# Interface mutations in an antibody Fv modelled against a DUF3303 protein

The target was a DUF3303 domain-containing protein from unclassified Acidimicrobiaceae, and the sequence used may represent a single domain of it.

Target sequence: MIFHVYHYHNELTCPINDTDLFLSSFGSVVDSLEANNITVMGAWIDGPGHKSFYIIDADSADDIHNGLHPIIARGTAVITPVADLQKRSKEVAEGQ

Starting Fv: VH: EVQLVESGGGLVQPGGSLRLSCAASGFTFSDPDMNWVRQAPGKGLEWVGQIFRKAKNYTTHYAESVKGRFTISRDDSKNSLYLQMNSLKTEDTAVYYCARLDSGGYYEHYWGQGTTVTVSS VL: DIVMTQTPLSLSVTPGQPASISCKSSQSSDDDYVPFFFNWVLQKPGQSPQRLIYEASNRASGVPDRFSGSGSGTDFTLKISRVEAEDVGVYYCMQEESGITFGQGTKLEIK

Computed backbone of the complex, before any changes:
């Protein structure tokens, strides 16, 4: 199942002044997700806005929990199931 | 339209082998995971196993009741799903369904009509 | 393996009356994400199964609004606000983590 992950934090929890913390959290989350059987389709940051965005393909709740572990304590994650628009549109067209 | 058509069912003795096929059409077969589900006479649905999509390297998972005896494979170039059943037991008697059971609500679930396997001496 | 336990295993309901089916998952993982992988399925007599509810609470396409799903953690409920004659069949809860597991089924009949 494909998920959009929106993660946000604030100036109190931002690792901008702590290179080791950044590398062990946001700098490692993609590797953590992939180590937990999750395909990372994309990952982006808005540093000034204290936001990050991920598109992931995950097949279990445990994999999501374990994969996001590096950033769980760094802010809030909002996770929404999504679909590949192009593939969905093609299937809808073929069903007509 | 999506179609799944199972074949290869029949009568077989305990300890025997049987190979089921499923012909798929109406979708890009390499995109979804594919499943086998069975239903014994007068009983509930039982998942048999799944083969993951091409993007997940075709990995397979099996129900404990069939591990080591059943093998799922797929040939995306032929739009075909297969179930090799070995060391068959009377408990394996069921209607076997080929199914596309995508997660989430953006895709429908699709089932074949089933093929009957009877394991009897 | 995950075990899905349904209660009751059979229901006999007068048309127009409500019905409720419970399902409990043996899943011991993080409960926040378990509902994403939880479904309700109906098998009408002589038919292939059809999905009613996905992601614990969302109705599948074409499913009437008298069907509703709820639940969190490992406990899930399907409700039918007013049972109709076309609702007869066997209802299964279904989880899709680490393979697929069905509940035992709940047979719904009309009195």

The site comprised a largely nonpolar patch (Met1, Phe3, Ala61, Ile64, Ile79, Pro81), an acidic stretch (Asp57, Asp59, Asp62) and a charged helical face running from Lys87 to Glu94. All structures and binding outcomes here came from computation, not experiment.

Each step was compared with the reference, the best design up to that point. Binder residues are labelled heavy or light, and residues without a chain label belong to the target. Numbering is sequential along each chain.

## Step 1: heavy G26H + light E96W

Heavy Gly26 had only grazed Glu94, and light Glu96 had brushed Met1 and Asp59. Mutating both left predicted affinity about level, and the reference was kept. The histidine found no stable partner, while the tryptophan only skimmed Asp59, Ser60 and Ala61, so the added bulk apparently went unused.

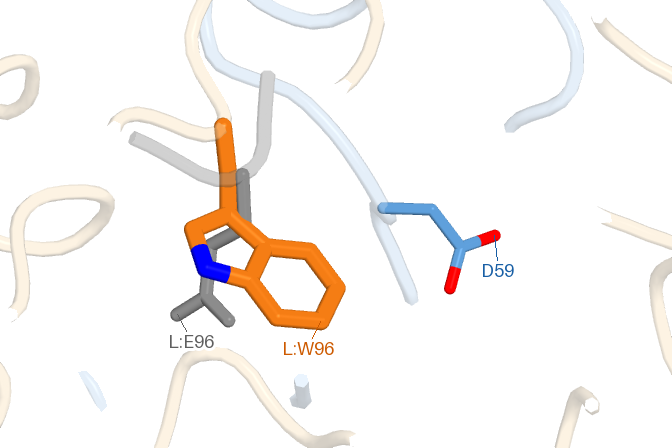
Light E96W near target Asp59, with the old binder superposed on the new pose (old side chain gray, new orange, target blue). In every panel, a dashed line is a polar contact in that particular model; some don't hold up in repeat predictions, and the text doesn't count them.

## Step 2: light D30S

Light Asp30 had no persistent target contact. Serine scored about the same and was not retained. It packed against His65 and formed a backbone hydrogen bond to Asp62, showing that extra contacts need not yield a predicted gain.

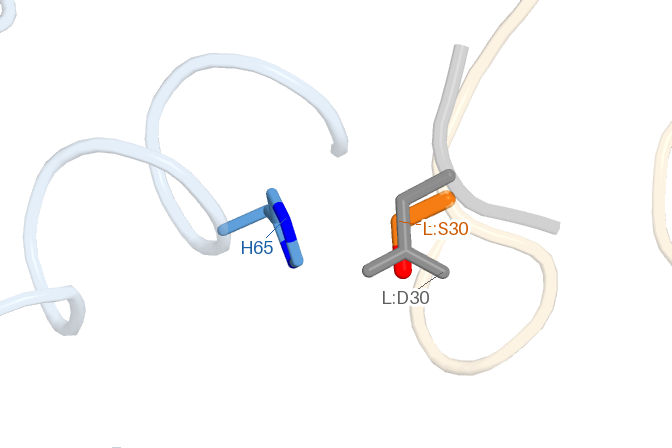
Light D30S beside target His65.

## Step 3: heavy R53S

Heavy Arg53 had formed a salt bridge with Asp57. With serine, predicted affinity was lower, and the mutation was dropped. The complex could not be modelled reliably, but a short, neutral side chain presumably could not replace that charge pair.

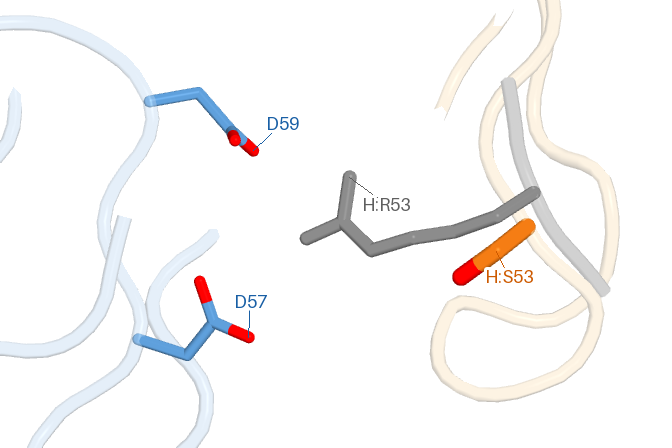
Heavy R53S with target Asp57 and Asp59.

## Step 4: heavy P32Y

Heavy Pro32, in CDR-H1, had made no lasting contact with the target. The tyrosine variant was superior by the score and became the reference. Its ring lay against Lys87 and it hydrogen-bonded to Glu91, probably suiting a helix that offers both aliphatic stems and polar tips. Elsewhere, heavy Lys56 exchanged backbone hydrogen bonds for a salt bridge with Asp57, and heavy Asp33 no longer sat near the like-charged Asp59.

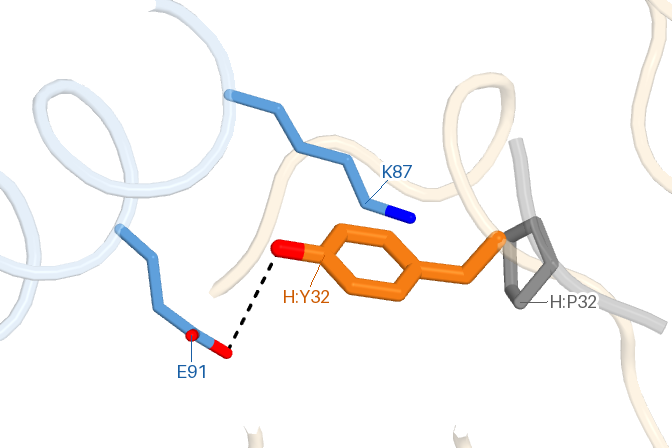
Heavy P32Y with target Lys87 and Glu91.

## Step 5: heavy F27H + light S29H

Heavy Phe27 had lightly touched Glu94, while light Ser29 had hydrogen-bonded to Asp62. The two histidines made no clear difference to the score and were set aside. Each largely reproduced its predecessor's role, which may explain the tie, although light His29 also packed against Asp62.

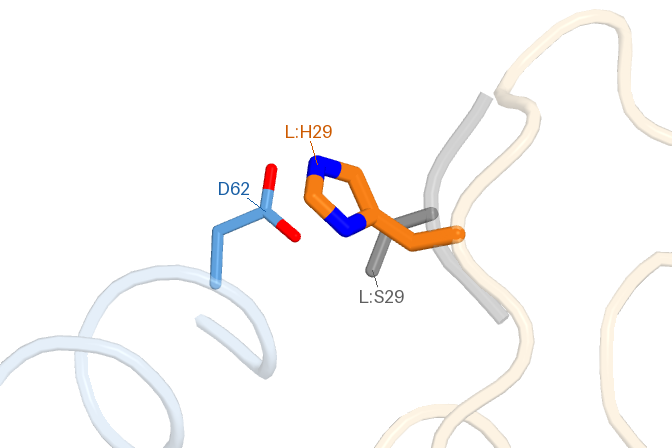
Light S29H next to target Asp62.

## Step 6: heavy F52S + heavy R100L

Heavy Phe52 had made marginal contact with Asp59, and heavy Arg100 a salt bridge with Glu91. The pair of mutations brought a predicted loss and was discarded. Neither new residue engaged the target steadily, and heavy Tyr106 and heavy Tyr107 lost some packing. The missing salt bridge was a plausible cause, though this step could not separate the mutations.

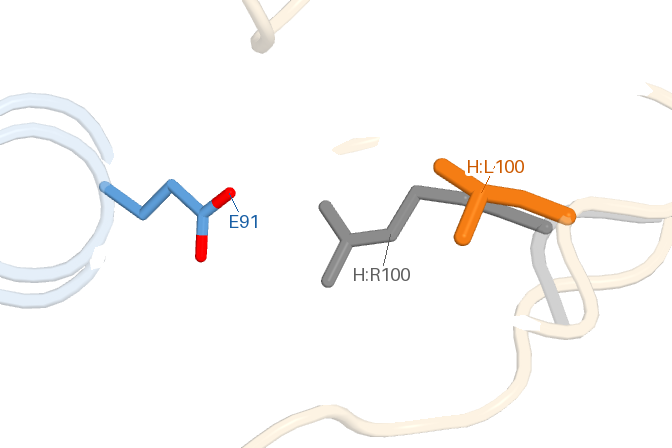
Heavy R100L with target Glu91.

## Step 7: heavy K56R + light E97Y

Heavy Lys56 had paired with Asp57, while light Glu97 had rested on Ser60 and hydrogen-bonded to the Ala61 backbone. Predicted affinity was far lower, so the reference stood. No dependable pose emerged. Either larger side chain may have fitted poorly, even though arginine preserved the positive charge.

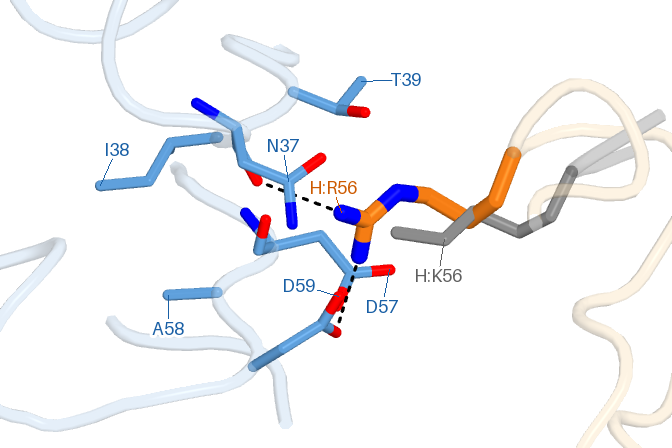
Heavy K56R among target residues Asn37 to Thr39 and Asp57 to Asp59.

## Step 8: heavy F27Q

Heavy Phe27, with its glancing contact to Glu94, was changed to glutamine. The score was essentially unchanged, and phenylalanine stayed. A backbone hydrogen bond to Glu94 appeared, perhaps too peripheral to matter.

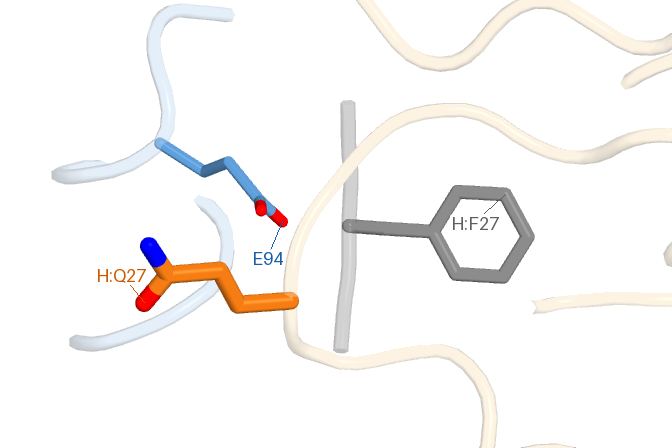
Heavy F27Q near target Glu94, with the old binder superposed on the new pose.

## Step 9: heavy R100N + heavy Y106L

In CDR-H3, heavy Arg100 had bridged to Glu91 and heavy Tyr106 had lain against Val82 and Ala83. The double mutant was far inferior by the score and was rejected. Without a trustworthy pose, the cause could only be inferred: a charge pair and an aromatic surface had been removed together.

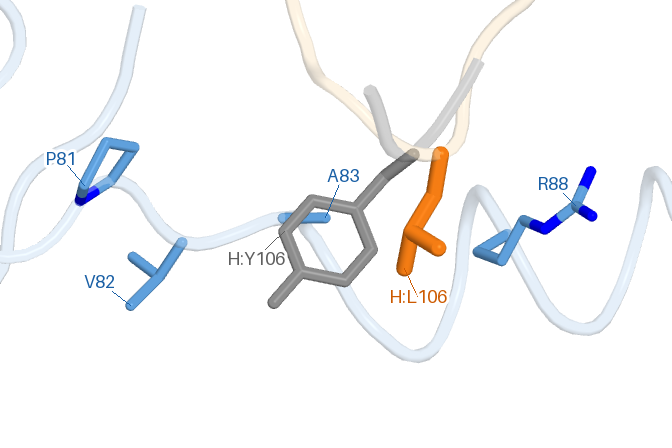
Heavy Y106L with target Pro81, Val82, Ala83 and Arg88.

## Step 10: light D31Y

Light Asp31 had touched Ala61 and His65, with its negative charge close to Asp62. Tyrosine gave a predicted gain and was carried forward. It kept those contacts while packing against Asp62 and hydrogen-bonding to it, so a repulsion had probably become an attraction. Nearby, light Tyr33 gained a hydrogen bond to the His65 backbone.

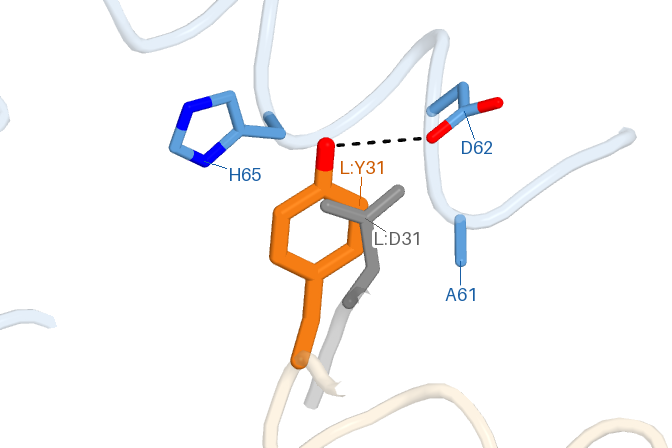
Light D31Y with target Ala61, Asp62 and His65.

## Step 11: light F37I

Light Phe37 had nestled among Met1, Phe3, Asp59, Ser60 and Ala61. Isoleucine caused a large predicted loss and was not kept. The binder could no longer be placed with confidence. Hydrophobicity alone seemed insufficient, as a branched side chain lacks the ring's reach and flat face.

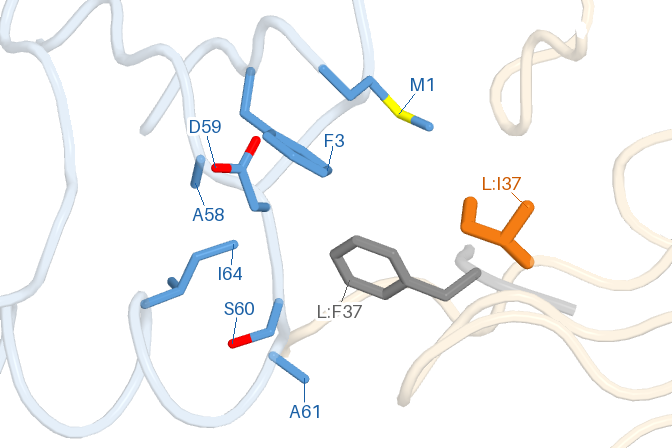
Light F37I amid target Met1, Phe3, Ala58 to Ala61, and Ile64.

## Step 12: heavy F52N

Heavy Phe52, which had scarcely reached Asp59, was mutated alone. Predicted affinity was similar, leaving the reference in place. Asparagine made no stable contact, suggesting that the ring had contributed little.

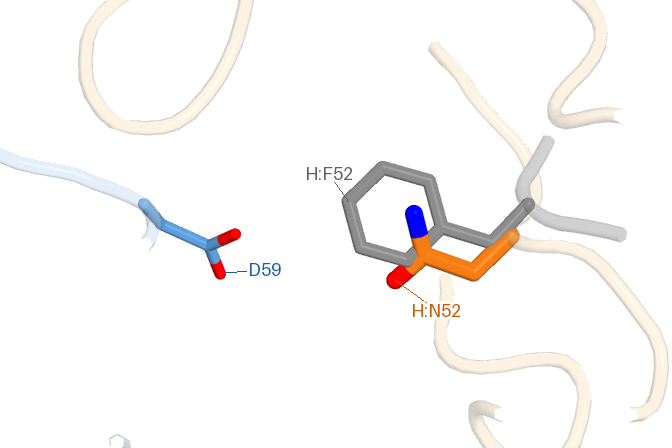
Heavy F52N near target Asp59.

## Step 13: heavy F52Y + heavy Y107F

Heavy Phe52 had grazed Asp59, while heavy Tyr107 had packed against Lys87 and Arg88 and hydrogen-bonded to the Asp84 backbone. With one hydroxyl added and another removed, predicted affinity was higher, and this variant became the reference. Heavy Tyr52 hydrogen-bonded to Asp59. Heavy Phe107 gave up the Asp84 bond but extended its packing to Glu91. Either change, or both, could have been responsible.

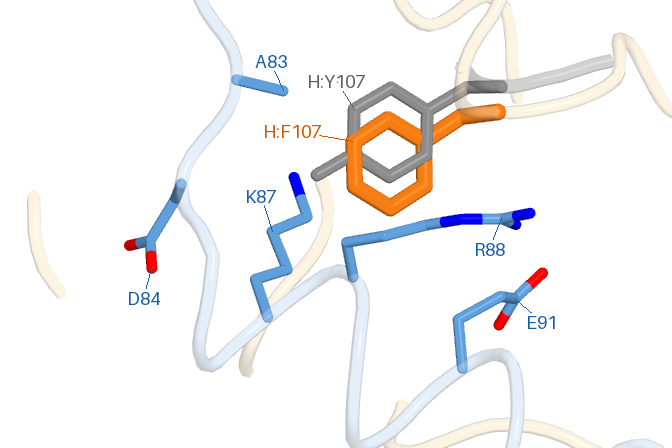
Heavy Y107F with target Ala83, Asp84, Lys87, Arg88 and Glu91.

## Step 14: light E97R

This mutation reversed the charge of light Glu97, the partner of Ser60 and the Ala61 backbone. The variant was much inferior by the score and was abandoned. Arginine formed a salt bridge with Asp62 but lost both original contacts, and hydrogen bonds from light Tyr31 to Asp62 and light Ser98 to Asp59 disappeared. Glutamate likely suited the backbone amide exposed at the start of this helix, which calls for a hydrogen-bond acceptor.

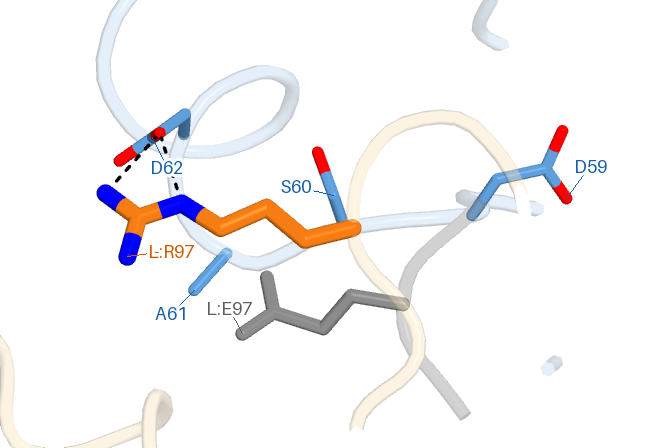
Light E97R alongside target Asp59 to Asp62.

## Step 15: light Y31L + light E97M

Light Tyr31 had contacted Ala61, Asp62 and His65, and light Glu97 had engaged Ser60 and Ala61. The two nonpolar replacements lowered predicted affinity and were not adopted. Leucine still reached Ala61 and His65, and methionine Ser60, but both hydrogen bonds were gone. Their absence probably mattered, though the share of each was unresolved.

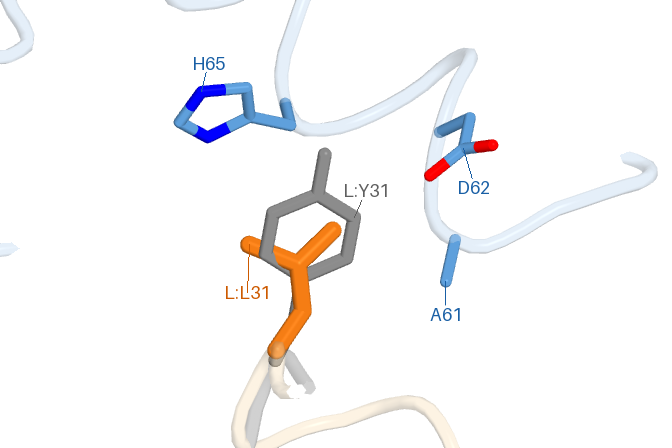
Light Y31L with target Ala61, Asp62 and His65.

## Step 16: heavy R100Q

Heavy Arg100, the salt-bridge partner of Glu91, was now replaced on its own. A predicted loss followed, so arginine remained. Glutamine only brushed Glu91, which pointed to the value of the charge pair and agreed with steps 6 and 9.

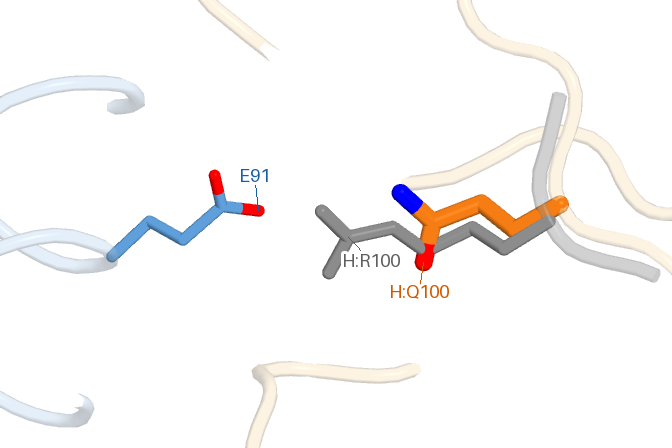
Heavy R100Q with target Glu91.

## Step 17: heavy T28Y

Heavy Thr28 had hydrogen-bonded to Glu94. Tyrosine scored on a par with the reference and did not displace it. Packing against Lys90 and Glu94 replaced the hydrogen bond, apparently an even trade.

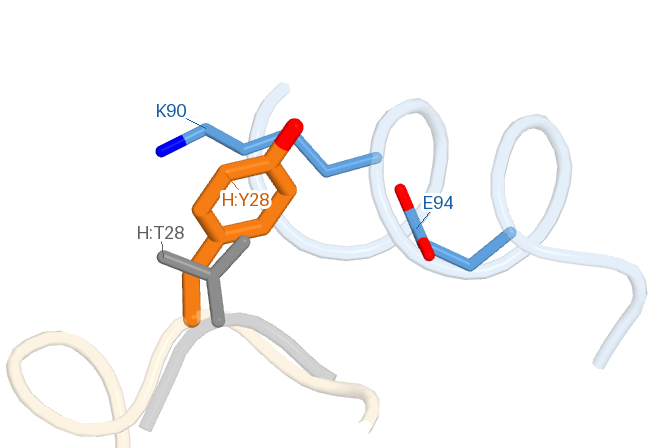
Heavy T28Y with target Lys90 and Glu94.

## Final design: heavy P32Y + F52Y + Y107F with light D31Y

The best design was the reference established in step 13. Its predicted affinity was far higher than that of the starting Fv, and its interface was modelled with moderate confidence.

Final Fv: VH: EVQLVESGGGLVQPGGSLRLSCAASGFTFSDYDMNWVRQAPGKGLEWVGQIYRKAKNYTTHYAESVKGRFTISRDDSKNSLYLQMNSLKTEDTAVYYCARLDSGGYFEHYWGQGTTVTVSS VL: DIVMTQTPLSLSVTPGQPASISCKSSQSSDYDYVPFFFNWVLQKPGQSPQRLIYEASNRASGVPDRFSGSGSGTDFTLKISRVEAEDVGVYYCMQEESGITFGQGTKLEIK

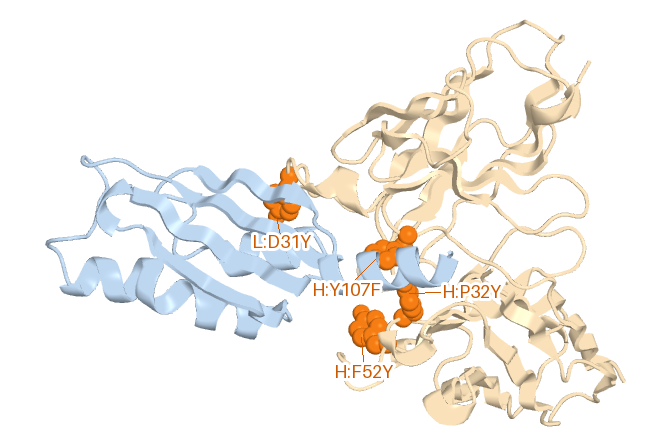
The whole final complex, with the target pale blue, the binder pale orange and side chains differing from the start as orange spheres.

The predictions favored aromatic side chains over the nonpolar patch, notably light Phe37. Light Tyr33 and light Phe36 also packed there but were never varied. Along the acidic stretch, they favored a positive charge at heavy 53, a tyrosine at light 31 and a backbone-binding glutamate at light 97. On the charged helix, they favored heavy Tyr32 and heavy Arg100, both engaging Glu91. Support for heavy Tyr52, heavy Phe107, heavy Lys56 and heavy Tyr106 came only from paired mutations.

By the same predictions, a binder should avoid neutralizing either arginine, exchanging the light 37 ring for a branched side chain, placing an acid at light 31 beside Asp62, or reversing the charge at light 97. The mutations tried at heavy 26 to 28 and light 29, 30 and 96 made little computed difference, even when they added contacts.